# Editing a nanobody against a bacterial hemerythrin

Target sequence: MIKWREDYSIGVESIDQQHKHLIEIAGRVYDTLKNQFYMDKYDKIVEILKELEDYTIYHFGKEEKFMKEIGYEGYFMHKIEHQKFIEKIQSIDLENIDGEQDKYLLDIFNFIADWLVNHILEKDKAIIK

Starting nanobody sequence: QVQLVESGGGLVQPGGRLRLSCAASGFTYQPSIRQWYRQSPGTERELVAAIFLPTGSTDYGDSVKGRFTISRDNAKTTVYLEMNSLKPEDTATYYCSAMANGRTYWGRGTQVTVSS

Predicted structure:
Amino acid sequence: MIKWREDYSIGVESIDQQHKHLIEIAGRVYDTLKNQFYMDKYDKIVEILKELEDYTIYHFGKEEKFMKEIGYEGYFMHKIEHQKFIEKIQSIDLENIDGEQDKYLLDIFNFIADWLVNHILEKDKAIIK
Amino acid sequence: QVQLVESGGGLVQPGGRLRLSCAASGFTYQPSIRQWYRQSPGTERELVAAIFLPTGSTDYGDSVKGRFTISRDNAKTTVYLEMNSLKPEDTATYYCSAMANGRTYWGRGTQVTVSS
Repeated sequence: MIKWREDYSIGVESIDQQHKHLIEIAGRVYDTLKNQFYMDKYDKIVEILKELEDYTIYHFGKEEKFMKEIGYEGYFMHKIEHQKFIEKIQSIDLENIDGEQDKYLLDIFNFIADWLVNHILEKDKAIIK
Repeated sequence: QVQLVESGGGLVQPGGRLRLSCAASGFTYQPSIRQWYRQSPGTERELVAAIFLPTGSTDYGDSVKGRFTISRDNAKTTVYLEMNSLKPEDTATYYCSAMANGRTYWGRGTQVTVSS
């Protein structure tokens, strides 16, 4: 389960709010996946993952503009990491899942959650340092 | 087939108000994020306002915060930009955009001119 924690804050209100929103969307994937009474949870999770993709692209755009405006030296490498994550998200095959759908979706969730938290703690905090 | 159509632009005096509309059609999946951008000649497009359609959460550019409001209709096919206390600096072409399926779509823009 992924939830916002105060040590995720980088000290920029607009970016922190966007990070909170990303974490909330990712949390909805997990909550939906673990809800044993949700009849169409696969379709709902696919919908939430599409929302996450769109918001991630939006957020990365805003964060990259901020980095450029303040002259952050790590801008190009940080942008490359953003591009790689988006490509990975876009490569996920959500239409041809068979067998263990719950495990596959849990693996996708864990990848996304781990990436988001590690990126915030290791890369996004560095923007302000 | 995807279409974003802006309307409501025009000439207005400083301190005036305008309401822009953007109607969306032709999307296979409902856009998750709708946005307004603006651009003056010789500048980059800048974000004016954004709304995340699933929750209604909003975000604004610093120069318009407190003066402009983004909203949506109940069907979530049209978004609005209420522009109050307009300044000459708000003169620009205003574009709506939508994010769906990892892509960003743009309208053709509508001109807003704030001048005495």

The target was hemerythrin, an iron-binding protein from Bacillota. The site lay on its helices, where Tyr55, Ile57 and Tyr58 offered a largely nonpolar patch among charged residues such as Lys50, Glu51, Asp54 and Lys62. The nanobody met this surface with its three binding loops (CDR1 to CDR3) and part of its framework. Residues are numbered sequentially along each chain, not by an antibody convention.

Every structure and change in binding described here was computed rather than measured. Each candidate was made from, and compared with, the parent sequence, meaning the best design up to that point.

## The loops around target Tyr55 and Tyr58

The first candidate changed Met99 to Arg in CDR3, where the methionine had rested against target Asp54, Ile57 and Tyr58. Predicted binding was greatly reduced, and the edit was dropped. No reliable pose emerged, possibly because a charged group was poorly suited to the nonpolar surface that methionine had covered.

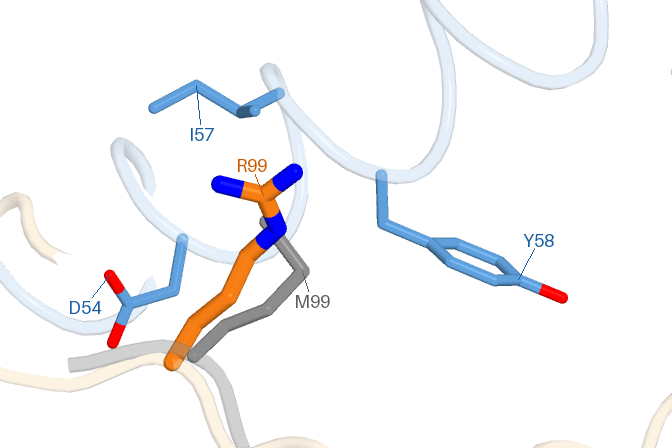
Met99 to Arg near target Asp54, Ile57 and Tyr58, with the old side chain gray, the new one orange and target residues blue. The close-ups each come from a single predicted structure, whose polar contacts are dashed; the text counts only contacts that most of the models share.

Next came Phe52 to Gln in CDR2 and Gly102 to Phe in CDR3. Phe52 had touched target His21, Ile25, Glu51 and Tyr55, while the Gly102 backbone had hydrogen-bonded to target Asp54. The pair was predicted to diminish binding sharply and was discarded. The complex was uncertain; lost nonpolar contact or crowding at the former glycine could have been responsible.

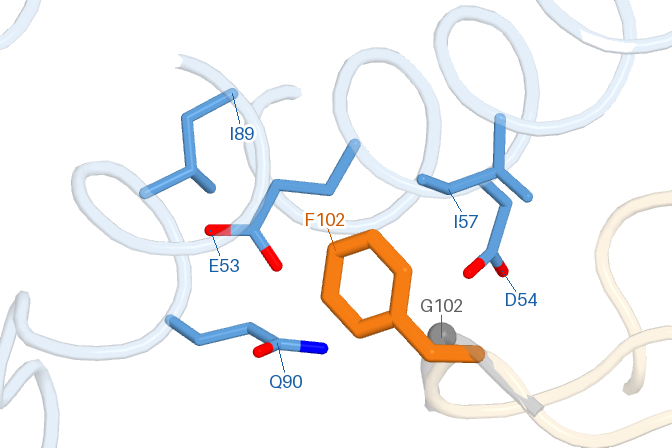
Gly102 to Phe near target Glu53, Asp54, Ile57 and Gln90.

Ile33 to Phe in CDR1 was paired with Thr55 to Ser in CDR2. Ile33 had sat against target Asp54, Tyr55 and Tyr58, and Thr55 had only grazed target His21. Predicted binding was reduced, so the parent sequence stood. The nanobody could not be placed reliably, perhaps because the rigid ring did not fit the isoleucine's space.

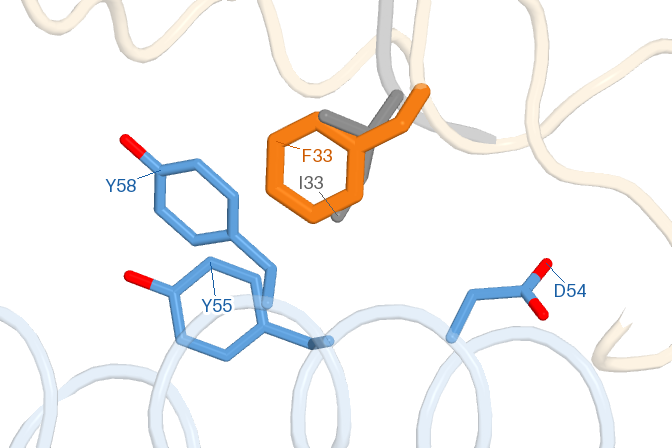
Ile33 to Phe beside target Asp54, Tyr55 and Tyr58.

Another candidate combined Ile33 to Met, at the same tyrosine patch, with Pro54 to Arg in CDR2, where proline had touched target Glu51. Predicted binding was greatly improved, and this became the parent sequence. Met33 lay against target Tyr58, while Arg54 formed salt bridges with target Glu24 and Glu51, despite lying against the like-charged Arg28. Binder Phe52 also left target Ile25 and gained Tyr58. Pairing with the glutamates was a plausible source of the gain, although neither edit was tested alone.

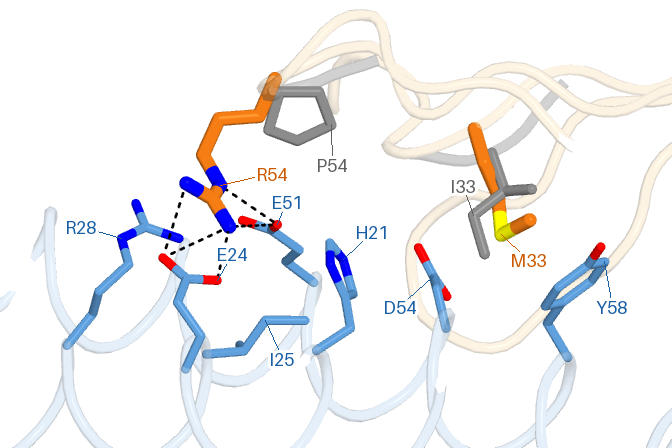
Pro54 to Arg and Ile33 to Met, with target Glu24, Arg28, Glu51 and Tyr58.

Phe52 to Ile then replaced a ring that lay on target Tyr55 and Tyr58. Predicted binding was essentially unchanged, and Phe52 was retained. Isoleucine kept only the Tyr55 contact, suggesting that a nonpolar side chain could serve here without being aromatic.

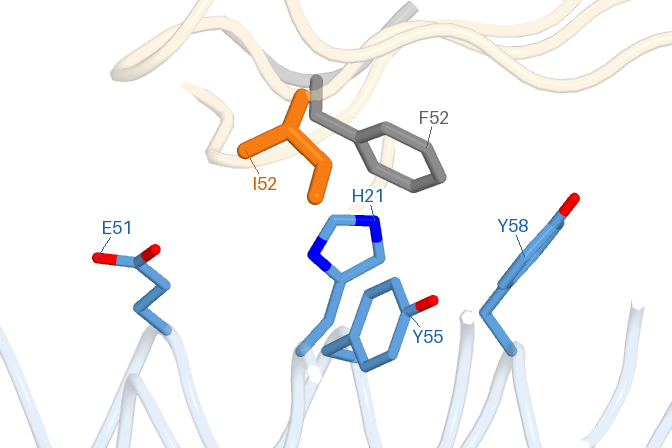
Phe52 to Ile near target His21, Glu51, Tyr55 and Tyr58.

## The charged residues around the tyrosines

Tyr29 to Arg in CDR1, Asp59 to Ser in CDR2 and Arg103 to Val in CDR3 were made together. Tyr29 had touched target Lys50, and Arg103 had brushed target Asp54. Asp59 had made a hydrogen bond to target Tyr58 and a salt bridge to Lys62. Predicted binding fell steeply, and none was kept. With no dependable pose, repulsion from Lys50 and loss of the Asp59 pairing remained only possible explanations.

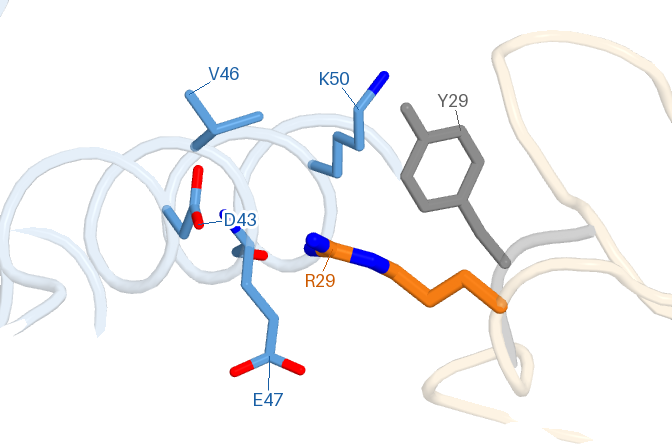
Tyr29 to Arg, laid onto the parent sequence's pose near target Val46, Glu47 and Lys50.

Tyr29 to Leu came with Arg54 to His, altering the neighbor of target Lys50 and the partner of target Glu24 and Glu51. These edits were predicted to diminish binding greatly and were set aside. Leu29 still touched Lys50. His54 hydrogen-bonded to target Arg28 and touched Glu51, but the salt bridges were gone, probably because histidine is shorter and mostly neutral.

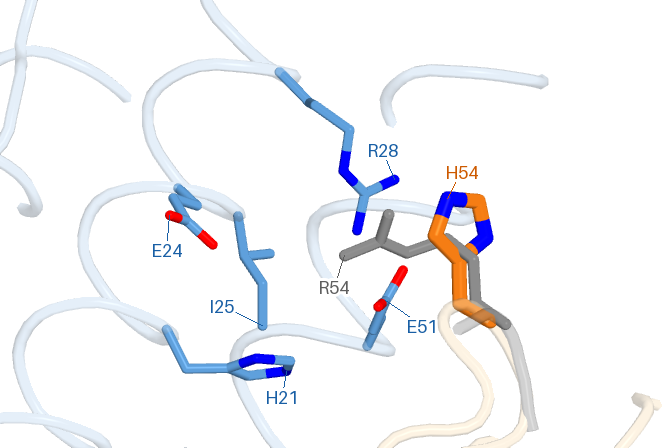
Arg54 to His among target Glu24, Arg28 and Glu51.

The next candidate carried Ser32 to Gly in CDR1, Phe52 to Tyr and Gly102 to Ala. Ser32 and the Gly102 backbone had hydrogen-bonded to target Asp54, and Phe52 had covered the target tyrosines. Predicted binding was much reduced, leaving the parent sequence in place. No trustworthy pose resulted. Removing the serine hydroxyl and enlarging the glycine may have disturbed the bonding around Asp54, though the tyrosine could also have contributed.

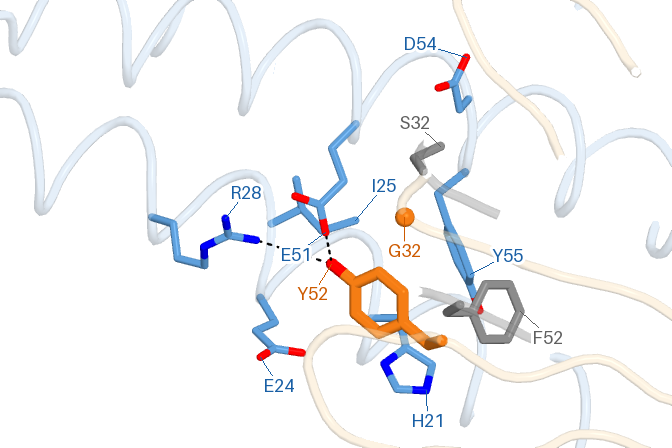
Phe52 to Tyr and Ser32 to Gly, with target His21, Glu51, Asp54 and Tyr55.

Arg54 to Ser was combined with Ala100 to Ser and Asn101 to Ser in CDR3. Arg54 had bridged the target glutamates, Ala100 had grazed target Asp54, and Asn101 had hydrogen-bonded to target Lys50. The set reduced predicted binding and was not adopted. Ser54 hydrogen-bonded to Glu51, Ser100 stayed marginal, and Ser101 gave up Lys50 while its backbone bonded to Asp54. These neutral bonds probably did not make up for the salt bridges.

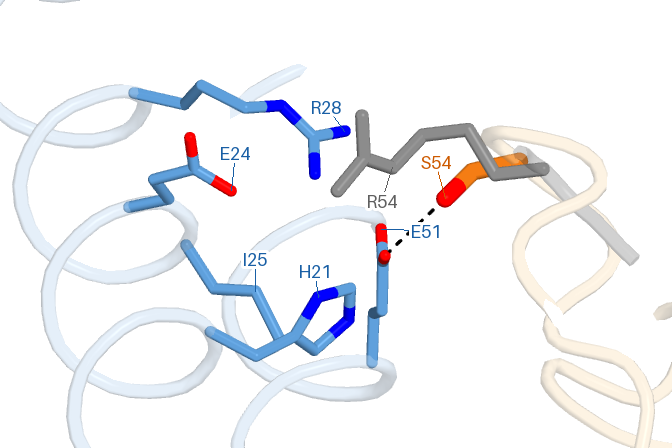
Arg54 to Ser near target Glu24, Arg28 and Glu51.

## CDR3 and the other loops near target Asp54

Asn101 to Arg, made alone, replaced the amide that had bonded to target Lys50. It was predicted to boost binding and entered the parent sequence. Arg101 lay against Lys50, and its backbone hydrogen-bonded to target Asp54. Elsewhere, binder framework Glu44 gained a salt bridge to target Lys68, and binder Tyr29 left Lys50. Since the arginine formed no salt bridge itself, the benefit may have come from a small resettling of the nanobody.

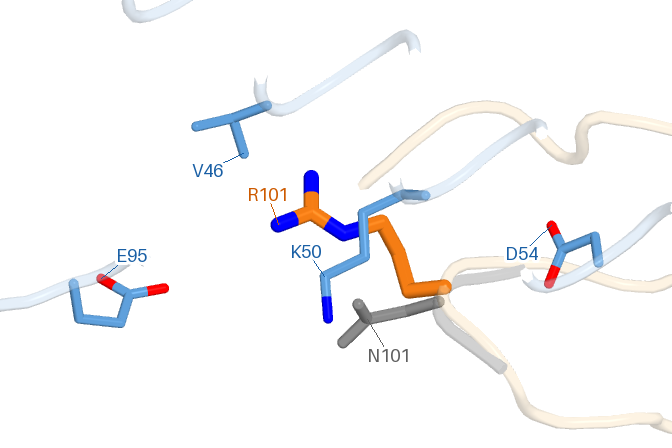
Asn101 to Arg near target Val46, Lys50 and Asp54.

Ala100 to Ser and Gly102 to Asn changed the flanking residues, which had met target Asp54 through a glancing contact and a backbone hydrogen bond, respectively. Predicted binding dropped heavily, and both were rejected. Ser100 remained peripheral, while Asn102 kept the backbone bond and added hydrogen bonds to target Glu53 and Gln90. The local contacts did not explain the drop, although the Glu44 salt bridge vanished and the loop may have needed glycine's flexibility.

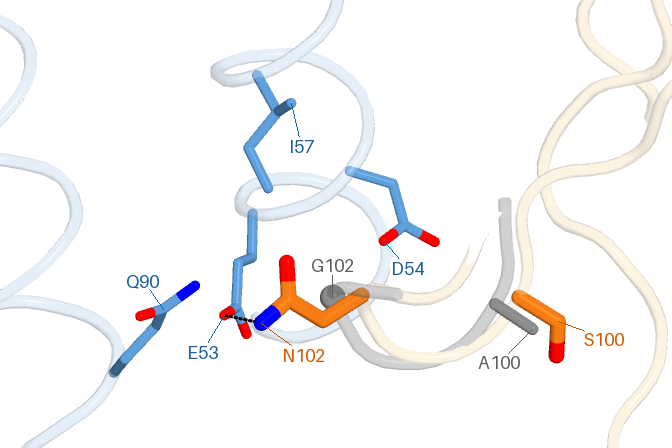
Gly102 to Asn and Ala100 to Ser, with target Glu53, Asp54 and Gln90.

Met33 to Ile was tried with Arg54 to Ser. Met33 by then touched target Tyr55 and Tyr58, and Arg54 still paired with target Glu24 and Glu51. Predicted binding was reduced, and the parent sequence was kept. Ile33 touched the tyrosines and target Asp54, while Ser54 offered only a hydrogen bond to Glu51, again pointing to lost charge pairing as the likely cost.

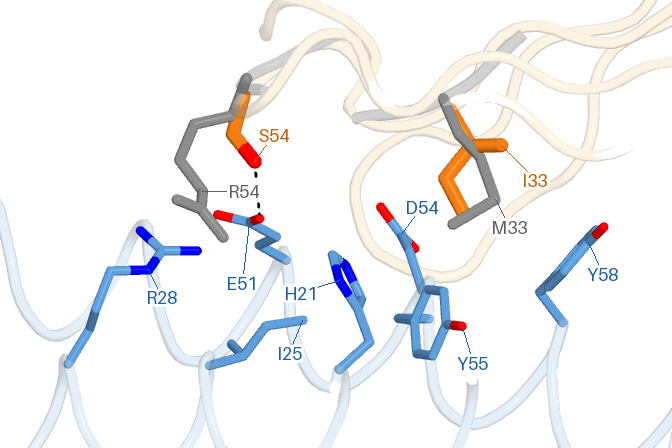
Arg54 to Ser and Met33 to Ile, with target Glu51, Asp54, Tyr55 and Tyr58.

Met33 to Ile was also tried with Leu53 to Ile in CDR2 and Ala100 to Ile. Met33 had lain on the target tyrosines, Leu53 had lacked any consistent target contact, and Ala100 had skimmed target Asp54. Predicted binding improved, and all three were carried forward. Ile33 added contact with Asp54, Ile53 made no lasting contact, and Ile100 stayed marginal. Branched side chains might have stiffened the loops, but no single edit could be credited.

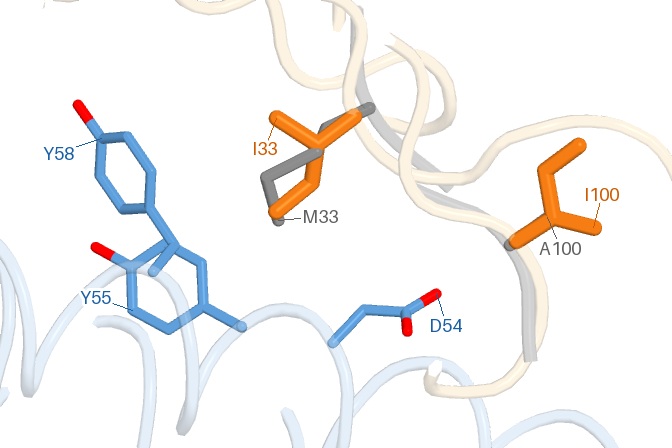
Met33 to Ile and Ala100 to Ile near target Asp54, Tyr55 and Tyr58.

## CDR2 and its neighbors across the site

Ile33 to Glu, Thr55 to Ile and Asp59 to Pro followed. Ile33 had contacted target Asp54 and the tyrosines, Thr55 had brushed target His21, and Asp59 had bonded to target Tyr58 and Lys62. Predicted binding was greatly reduced, and the candidate was dropped. Its pose was unresolved. Glutamate beside Asp54 would probably be repelled, and proline could not replace the aspartate's polar bonds.

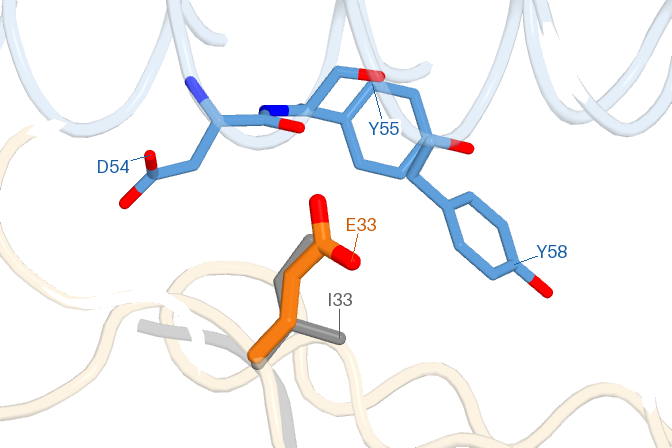
Ile33 to Glu, laid onto the parent sequence's pose beside target Asp54, Tyr55 and Tyr58.

Phe52 to Gly, Arg101 to Ile and Gly102 to Asp were tested as a group. Phe52 had covered the target tyrosines, Arg101 had touched target Lys50, and both CDR3 residues had bonded to target Asp54 through their backbones. The group was predicted to diminish binding severely and went no further. No convincing pose was found; a cavity at position 52 and an acid near Asp54 were both plausible causes.

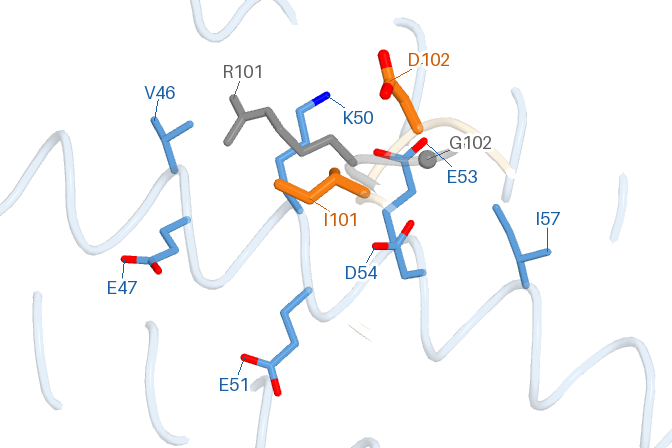
Arg101 to Ile and Gly102 to Asp, laid onto the parent sequence's pose near target Lys50, Glu53 and Asp54.

Arg54 to Met and Thr55 to Leu altered the partner of the target glutamates and the light contact with target His21. A large reduction in predicted binding ruled the pair out. Met54 touched target Glu47 and Glu51, Leu55 met target His21 and Ile25, and binder Arg101 gained a salt bridge to target Glu53. However, the bridges from binder positions 54 and 44 disappeared and Ile33 left the tyrosines, suggesting that the new contacts came at the expense of the central fit.

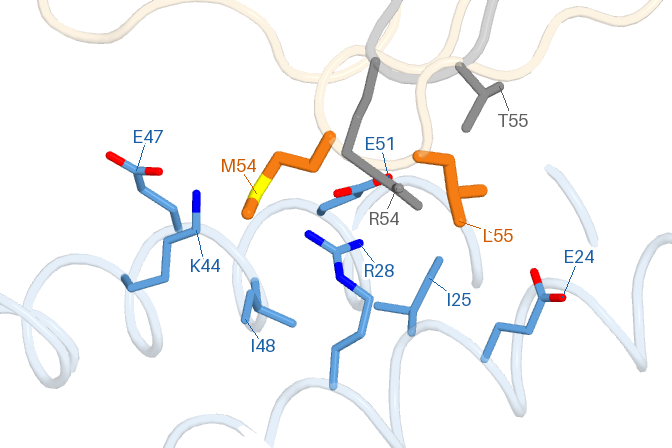
Arg54 to Met and Thr55 to Leu, with target Glu24, Ile25, Glu47 and Glu51.

Phe52 to Trp was joined by Asp59 to Asn and Ile100 to Val. Phe52 had rested on the target tyrosines, Asp59 had engaged target Tyr58 and Lys62, and Ile100 had scarcely reached target Asp54. Predicted binding was far weaker, and the parent sequence stood. The pose was unreliable, perhaps because tryptophan was too large or because asparagine lacked the charge to pair with Lys62.

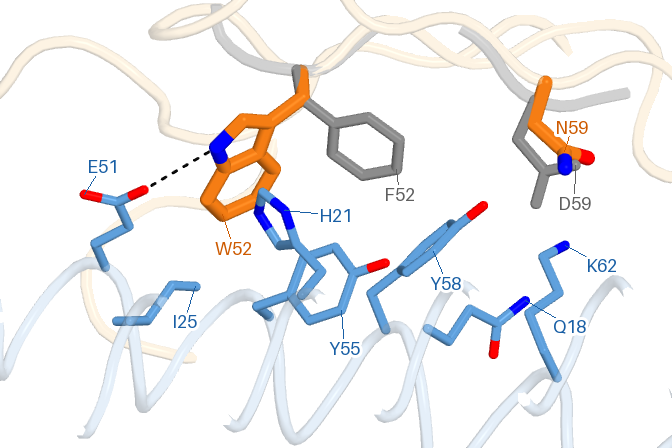
Phe52 to Trp and Asp59 to Asn, with target His21, Tyr55, Tyr58 and Lys62.

## The whole interface

The best design overall was: QVQLVESGGGLVQPGGRLRLSCAASGFTYQPSIRQWYRQSPGTERELVAAIFIRTGSTDYGDSVKGRFTISRDNAKTTVYLEMNSLKPEDTATYYCSAMIRGRTYWGRGTQVTVSS

It differed from the start by Leu53 to Ile, Pro54 to Arg, Ala100 to Ile and Asn101 to Arg, with position 33 back at isoleucine. Its predicted binding was greatly improved over the starting nanobody, and its interface was modelled with confidence.

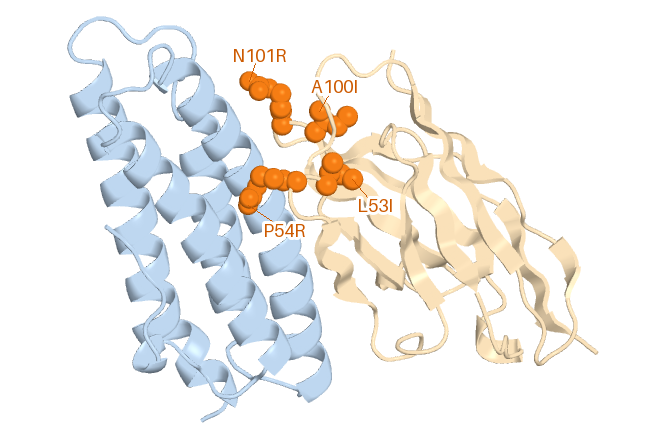
The final complex, with the target pale blue, the binder pale orange and side chains that differ from the start as orange spheres.

The predictions favored a binder that covered target Tyr55, Ile57 and Tyr58 with nonpolar side chains: Ile or Met at position 33, Phe or Ile at 52, and Met at 99. They favored hydrogen bonds to target Asp54 from Ser32 and the backbones of Arg101 and Gly102. Around this center they favored complementary charges, with binder Arg54 facing target Glu24 and Glu51, Asp59 facing Lys62, and Glu44 facing Lys68.

The clearest single thing to avoid was arginine at binder position 99. Every candidate that replaced Arg54, Asp59 or Gly102 also had reduced predicted binding, as did those with Phe or Glu at 33, or with Gln, Gly, Tyr or Trp at 52. Those edits always came with others, so their individual costs remained uncertain.